# Minibinder variants against methylmalonyl-CoA epimerase

The target is mitochondrial methylmalonyl-CoA epimerase.

Target sequence: MFSAVRRLATVPAGAPWALGKLNHVAVAVPSLEKSVALYRDVLKANVSEPQALPEHGVTTVFVNLGDTKIELLEELGDKSPIAKFMEKNPSGGMHHICMEVSDIKAAMQQVKDNGIRTLTPEPKIGAHGKPVVFLHPKDCNGVLVELEEE

Starting binder sequence: SDEEIDEGLAKMSEKEYEHFKEMFEDFVEENGGKQDRESLKKYAEDFLEDFAFAYFNLYIFAQAILQKLN

Here is the predicted structure of the unmutated complex.
Amino acid sequence: MFSAVRRLATVPAGAPWALGKLNHVAVAVPSLEKSVALYRDVLKANVSEPQALPEHGVTTVFVNLGDTKIELLEELGDKSPIAKFMEKNPSGGMHHICMEVSDIKAAMQQVKDNGIRTLTPEPKIGAHGKPVVFLHPKDCNGVLVELEEE
Amino acid sequence: SDEEIDEGLAKMSEKEYEHFKEMFEDFVEENGGKQDRESLKKYAEDFLEDFAFAYFNLYIFAQAILQKLN
């Protein structure tokens, strides 16, 4: 049974791009301080220092989990992109997932060719300096999916 | 502010604007397709709530719709 997993470890020959690892799960929170206390002090997690990203309207903390991380997002400023999410979810919640791709333009074309809508017509540089694109959540079972180039 | 929305809209590329316009039109159709002012306001508010996180120019686009419908 599990020997079939070995076949899935290879990328088909001629593939223009590959899906990589889960980069992060983003969780929007009302208080970064209180959420950090949960992960750092109660769950004993490795957490990063807070990073203010005013151009993206959030302050972030990473909870490091080895090959992936939780990205805690707190509103920063009057024009935060998570403000409406927080209005509907005052206690916070899972906001989006981010998966890595080896070639964002090729991945974008593939999803478009298969009827999956993107939220922007072209990749944009994300908060972490890499090209990103978001997929339309109605095409992803209500999940906001971010693709980020390695 | 209204000035930031106007400036952001002016800087938006035609390709981006047409993409967001098409997205909003699809959103309207998927959510009932009503064209009256109050329905369009509601759609624009929901659109902003659902999508502005992904990209600042989506926020600008959605706010510009609301500004126009006020």
């Amino acid at each position: 049974m599990f020997s079939a997993v070995r076949r899935l470890a290879t990328v088909p020959a001629g593939a223009p791009w590959a899906l990589g690892k889960l980069n992060h799960v983003a969780v929007a929170v009302p208080s970064l301080e209180k959420s950090v206390a949960l992960y750092r002090d109660v769950l004993k997690a490795n957490v990063s220092e807070p990073q203010a990203l005013p151009e993206h309207g959030v302050t972030t903390v990473f909870v490091n989990l080895g090959d992936t991380k939780i990205e805690l997002l707190e509103e920063l400023g009057d024009k935060s992109p998570i403000a409406k999410f927080m209005e509907k979810n005052p206690s916070g919640g899972m906001h989006h997932i981010c998966m890595e791709v080896s070639d964002i333009k090729a991945a974008m074309q593939q999803v478009k060719d298969n009827g999956i809508r993107t939220l922007t017509p072209e990749p944009k540089i994300g908060a972490h300096g890499k090209p990103v694109v978001f997929l339309h959540p109605k095409d992803c079972n209500g999940v906001l999916v971010e693709l980020e180039e390695e | 502010s209204d000035e930031e929305i106007d400036e952001g809209l002016a800087k938006m590329s035609e390709k981006e604007y047409e993409h967001f316009k098409e997205m909003f039109e699809d959103f309207v159709e998927e959510n009932g397709g009503k064209q009256d002012r109050e329905s369009l306001k509601k759609y624009a508010e929901d659109f902003l709530e659902d999508f502005a996180f992904a990209y600042f120019n989506l926020y600008i686009f959605a706010q510009a719709i609301l500004q126009k419908l006020n």

Every structure here, and every gain, loss or tie in binding, is computed rather than measured.

## Side chains on the binder's helices

The first candidate has glutamine in place of Glu30, and its predicted binding is worse than that of the starting design. The mutation removes a negative charge from helix 2. Neither version can be placed reliably on the target, so contacts cannot explain the difference. The starting sequence remains the working design.

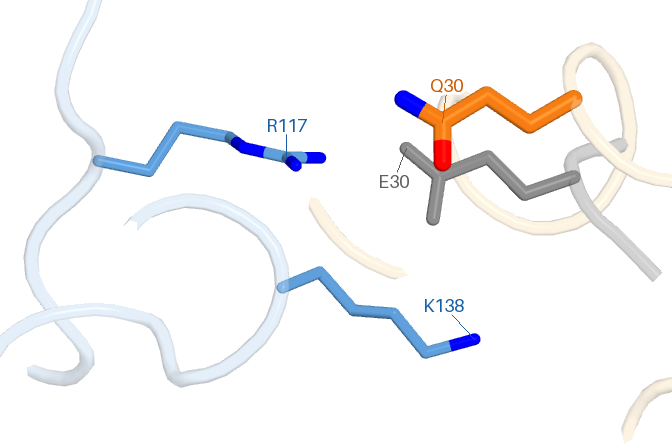
Glutamine (orange) in place of Glu30 (gray), with the target's Arg117 and Lys138 in blue. Throughout, dashed lines are the polar contacts of just the one model drawn; a bond that most other predictions lack is treated as absent in the text.

For arginine in place of Phe56, the computed binding outlook is positive. The binder now takes a credible position on the target, although Arg56, in helix 4, makes no consistent contact with it. The benefit may be indirect, perhaps because a charged side chain tolerates solvent better than an aromatic ring. Arg56 joins the working design.

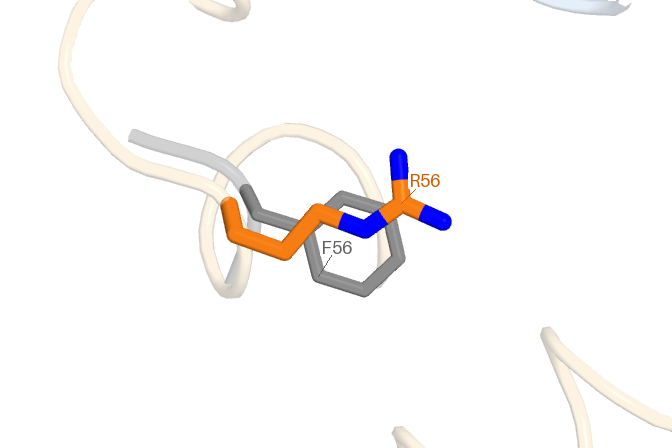
Arginine in place of Phe56, with no target residue near enough to draw.

The candidate with arginine in place of Glu45 is predicted to bind worse. Glu45, in helix 3, forms a salt bridge with the target's Lys84, and after the mutation the binder's placement becomes uncertain. Reversing the charge plausibly turns attraction into repulsion, and Glu45 stays.

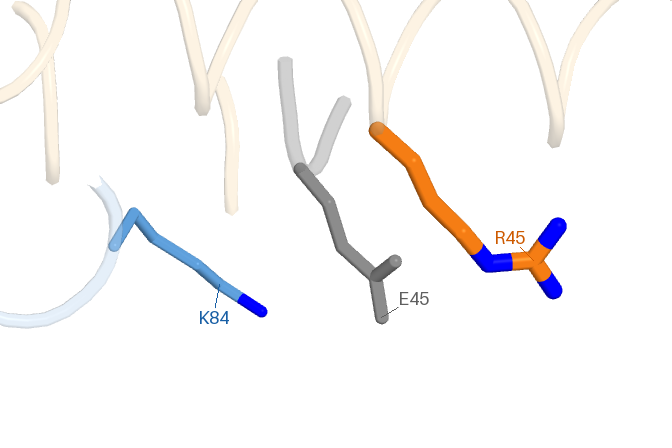
Arginine in place of Glu45, with the target's Lys84.

## Helix 2 and the target loop around Leu119

With leucine in place of Met23, modelled binding is stronger than for the working design. Both side chains rest against the target's Leu119, but leucine is branched and less flexible, so it may fit this hydrophobic neighbor at less cost. Elsewhere, the binder's Lys15 meets the target's Glu122, and the binder's Asp26 gains a salt bridge to the target's Arg117. Leu23 is carried forward.

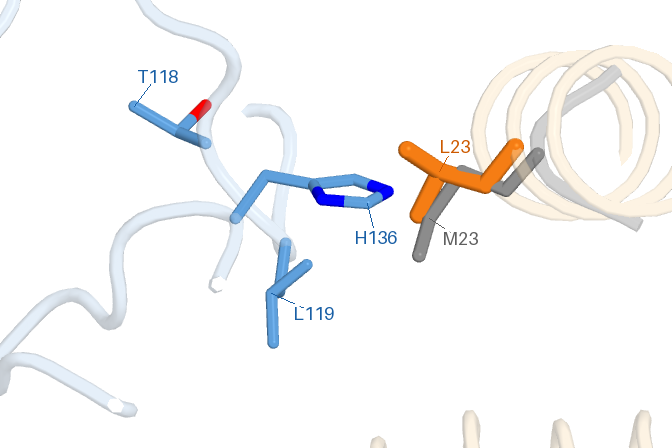
Leucine in place of Met23, with the target's Thr118, Leu119 and His136.

Asparagine in place of His19 hurts predicted binding. The histidine hydrogen-bonds to the backbone of the target's Thr118 and lies against Thr120 and Pro121 in the same loop. Asparagine keeps the Pro121 contact, but bonds to the Leu119 backbone instead and leaves Thr120. The binder's Lys15 also parts from the target's Glu122. The smaller amide probably covers this loop less well, and His19 stays.

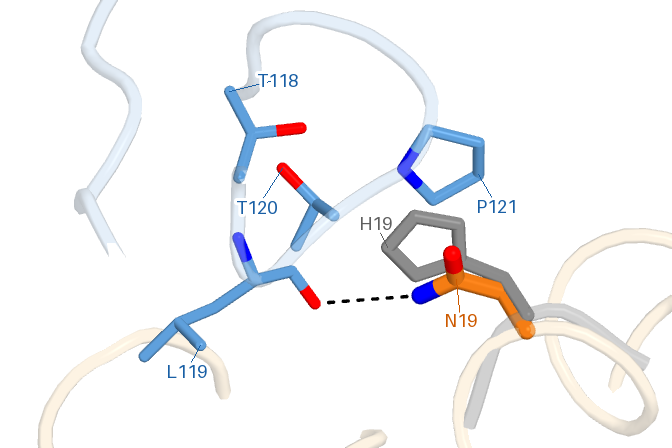
Asparagine in place of His19, with the target's Thr118, Leu119, Thr120 and Pro121.

## Helix 3 and its surroundings

Arginine in place of Glu45 returns, now alongside Leu23, and predicted binding is far worse than that of the working design. Here Glu45 only grazes the target's Lys84, and arginine finds no lasting partner. The binder's Phe53 and Ala54 also lose contact with the target's Phe134 and Leu119, respectively. An unfavorable charge may thus disturb packing farther along the helix. The mutation is dropped.

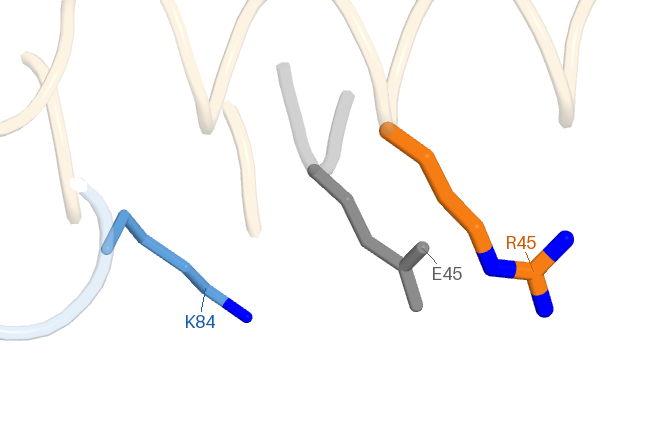
Arginine in place of Glu45 in the Leu23 design, with the target's Lys84.

Isoleucine in place of Asp50 has a favorable computed outlook. Aspartate just brushes the target's Leu144, while isoleucine brushes both that residue and the target's Pro137. With such light contact, the gain may come from removing a charge from nonpolar surroundings. The binder's Glu4 now meets the target's Lys79, though the binder's Arg56 brings a like charge near that lysine. The Lys15 and Asp26 contacts that came with Leu23 disappear. Ile50 enters the working design.

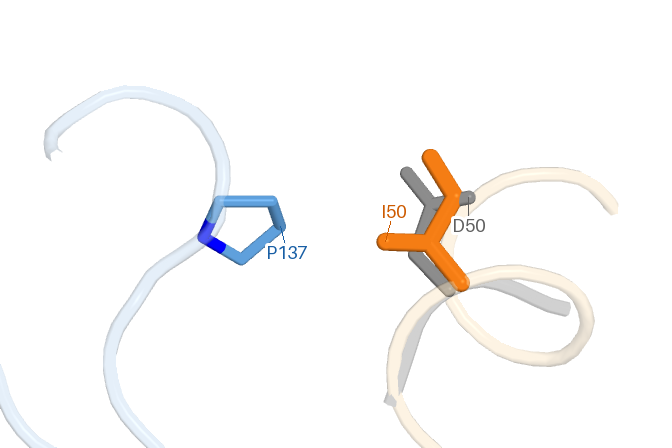
Isoleucine in place of Asp50, with the target's Pro137.

The candidate with leucine in place of Phe53 is expected to bind far worse. The phenylalanine ring nestles among the target's Leu73, Pro81, Ile82, His95, His96 and Phe134. With leucine, the binder has no dependable placement. Hydrophobicity alone seems insufficient for this pocket, which probably needs the ring's size and flat shape. Phe53 is retained.

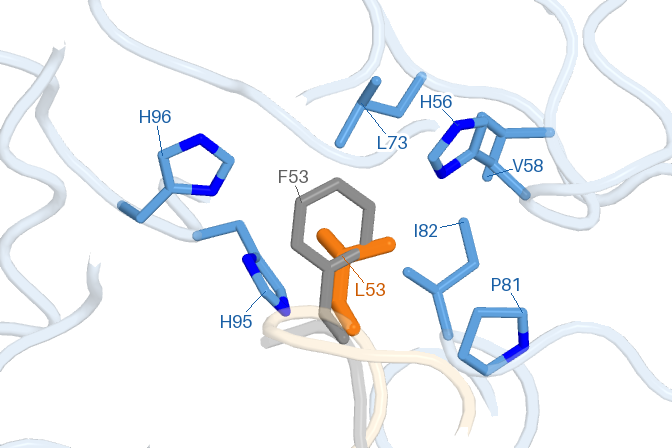
Leucine in place of Phe53, with the target's His56, Val58, Leu73, Pro81, Ile82, His95 and His96.

With leucine in place of Glu45 and asparagine in place of Leu58, predicted binding is much weaker. Beforehand, Glu45 lies against the target's Lys84, and Leu58, in helix 4, skims the target's Leu119. Afterward, the complex is too uncertain to read. Losing either the charge or the hydrophobic side chain could matter, but their effects cannot be separated. Neither mutation is kept.

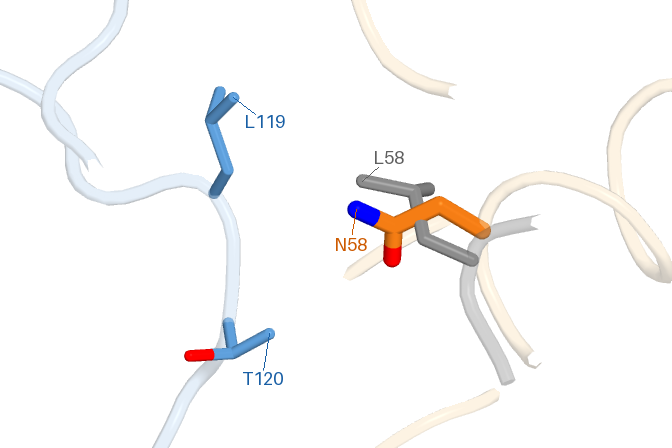
Asparagine in place of Leu58, with the target's Leu119 and Thr120.

Tryptophan in place of Glu49 greatly hurts modelled binding. Glutamate lies along the target's Lys84, Phe85 and Lys88, forming a salt bridge with Lys88. Tryptophan touches the same residues but cannot form the bridge, so bulk appears a poor substitute for charge. Among other shifts, the binder's Glu4 leaves the target's Lys79, while the binder's Lys15 regains the target's Glu122. Glu49 stays.

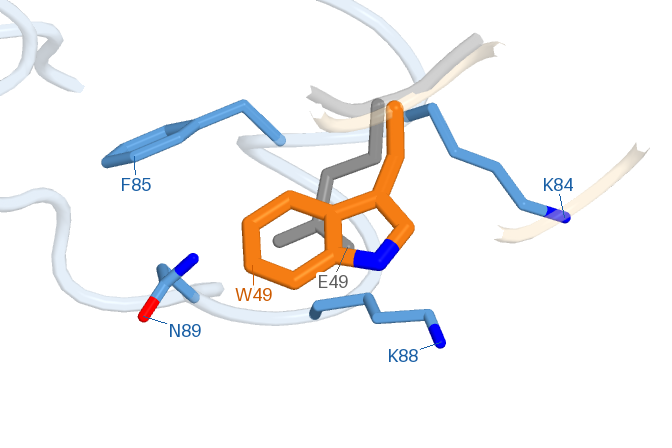
Tryptophan in place of Glu49, with the target's Lys84, Phe85, Lys88 and Asn89.

Predicted binding with aspartate in place of Glu49 is worse than that of the working design. Aspartate preserves the salt bridge to the target's Lys88 and the contact with its Lys84, but trades packing against its Phe85 for a backbone hydrogen bond. The binder's Ile50 settles against the target's Pro137, while the binder's Ala52 leaves the target's Pro81. Reach therefore seems to matter as well as charge, and the longer glutamate remains.

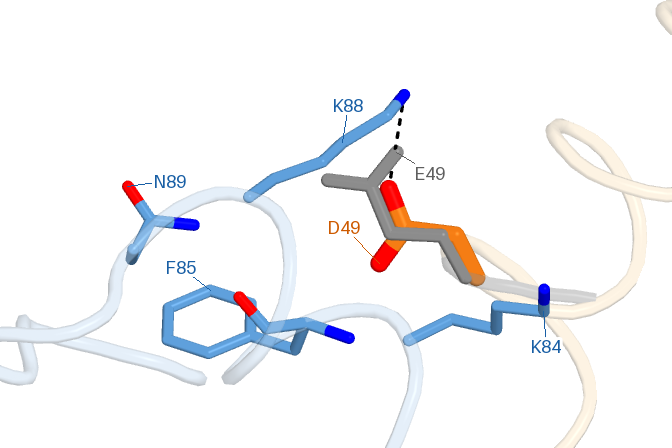
Aspartate in place of Glu49, with the target's Lys84, Phe85, Lys88 and Asn89.

For tryptophan in place of Glu49 together with valine in place of Phe53, the computed outlook is strongly negative. Trp49 again keeps its neighbors without the salt bridge, and Val53 reaches only His95 in the target's pocket. The binder's Asp46 also loses its bridge to the target's Lys88, and the binder's Ala52 leaves the target's Pro81. Since tryptophan alone already fares badly, valine's share is unclear. Both are discarded.

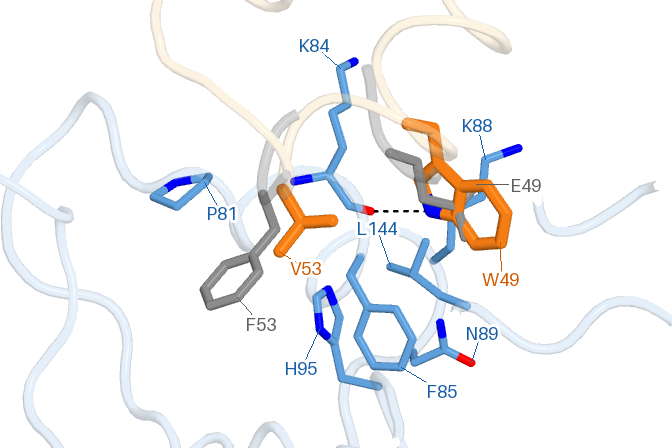
Tryptophan in place of Glu49 and valine in place of Phe53, with target residues including Lys84, Phe85, Lys88 and His95.

The candidate with tryptophan in place of Ala54 is predicted to bind far worse. Alanine's methyl group fits against the target's Leu119 and Phe134. Tryptophan instead meets the target's His95, Pro137 and Leu144, and the whole binder shifts. Some new contacts form, but the binder's Glu4 loses its salt bridge to the target's Lys79, and the binder's Glu16 leaves the target's Pro121. The original site probably lacks room for so large a ring. Ala54 stays.

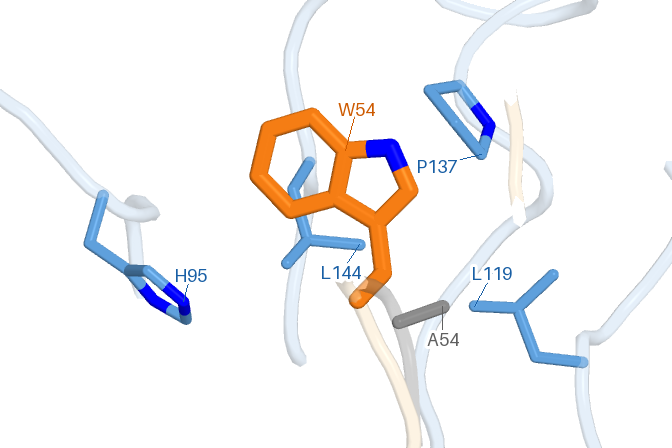
Tryptophan in place of Ala54, with the old binder laid onto the new pose beside the target's His95, Leu119, Pro137 and Leu144.

## Around the target's Pro81 and Pro121

With glycine in place of Ala52, modelled binding is about the same as for the working design. Alanine sits against the target's Pro81, whereas glycine hardly reaches it, suggesting that this methyl group contributes little. The working design keeps alanine.

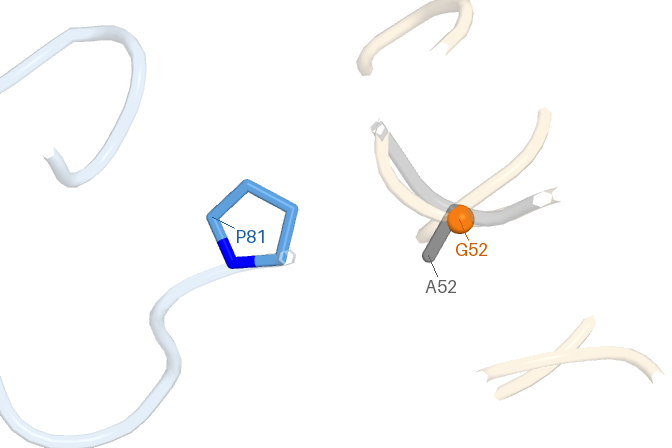
Glycine in place of Ala52, with the target's Pro81.

Threonine in place of His19 sharply reduces predicted binding. It still touches the target's Pro121, but loses histidine's hydrogen bond to the target's Thr118 backbone and its contact with the target's Thr120. Unlike asparagine, it makes no replacement hydrogen bond, which may explain the heavier penalty. His19 remains.

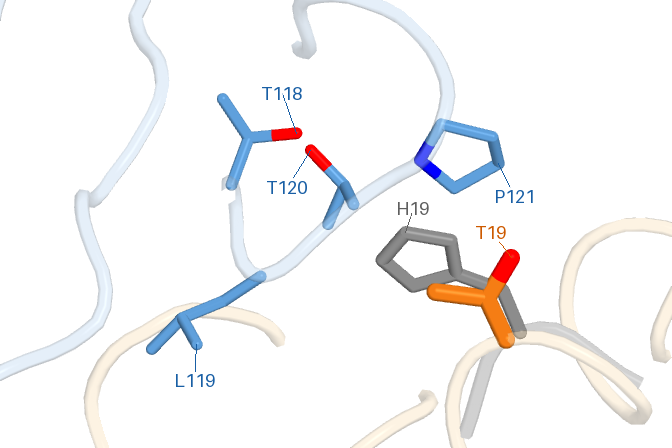
Threonine in place of His19, with the target's Thr118, Leu119, Thr120 and Pro121.

With serine in place of Tyr55 and histidine in place of Tyr59, predicted binding is better than that of the working design. Tyr55, in a binder loop, lies against the target's Thr120 and Lys124, while serine only grazes Thr120. In helix 4, position 59 switches from the target's Lys79 to its Pro81. That lysine loses contact with the binder's Glu4, but is also no longer close to the binder's Arg56. Reduced repulsion or the new proline contact could help, though neither mutation can be credited alone. Both are kept.

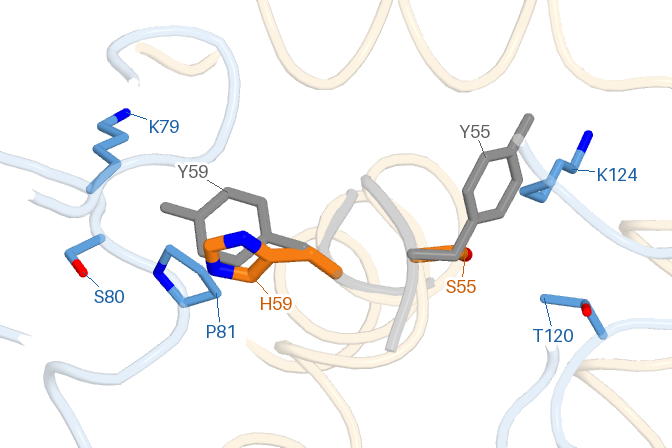
Serine in place of Tyr55 and histidine in place of Tyr59, with the target's Lys79, Ser80, Pro81, Thr120 and Lys124.

## The whole interface

The best design overall carries Leu23, Ile50, Ser55, Arg56 and His59. It is predicted to bind far better than the starting design, and its interface is modelled with confidence.

Final binder sequence: SDEEIDEGLAKMSEKEYEHFKELFEDFVEENGGKQDRESLKKYAEDFLEIFAFASRNLHIFAQAILQKLN

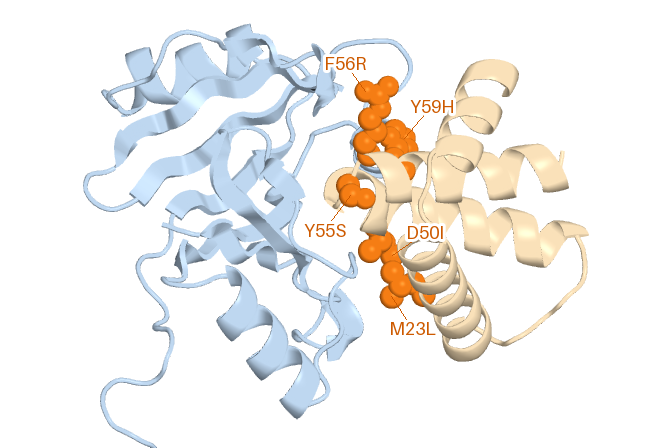
The final complex, with the target pale blue, the binder pale orange and side chains that differ from the start as orange spheres.

The predictions favor an interface centered on the binder's helix 3, with aromatic Phe53 in the pocket around the target's His95 and Phe134, and small Ala54 beside it. Nonpolar side chains suit binder position 23, where leucine meets the target's Leu119, and position 50, where isoleucine outperforms aspartate.

Around this center, they favor glutamates at binder positions 45 and 49, facing the target's Lys84 and Lys88, and histidine at position 19, bonded to the target's Thr118 backbone. Arginine is preferred to phenylalanine at binder position 56, and Ser55 and His59 are favored as a pair, while position 52 tolerates glycine. The changes to avoid in the binder are a positive charge at 45, a shorter acid or bulky neutral ring at 49, smaller side chains at 19 or 53, and a large one at 54.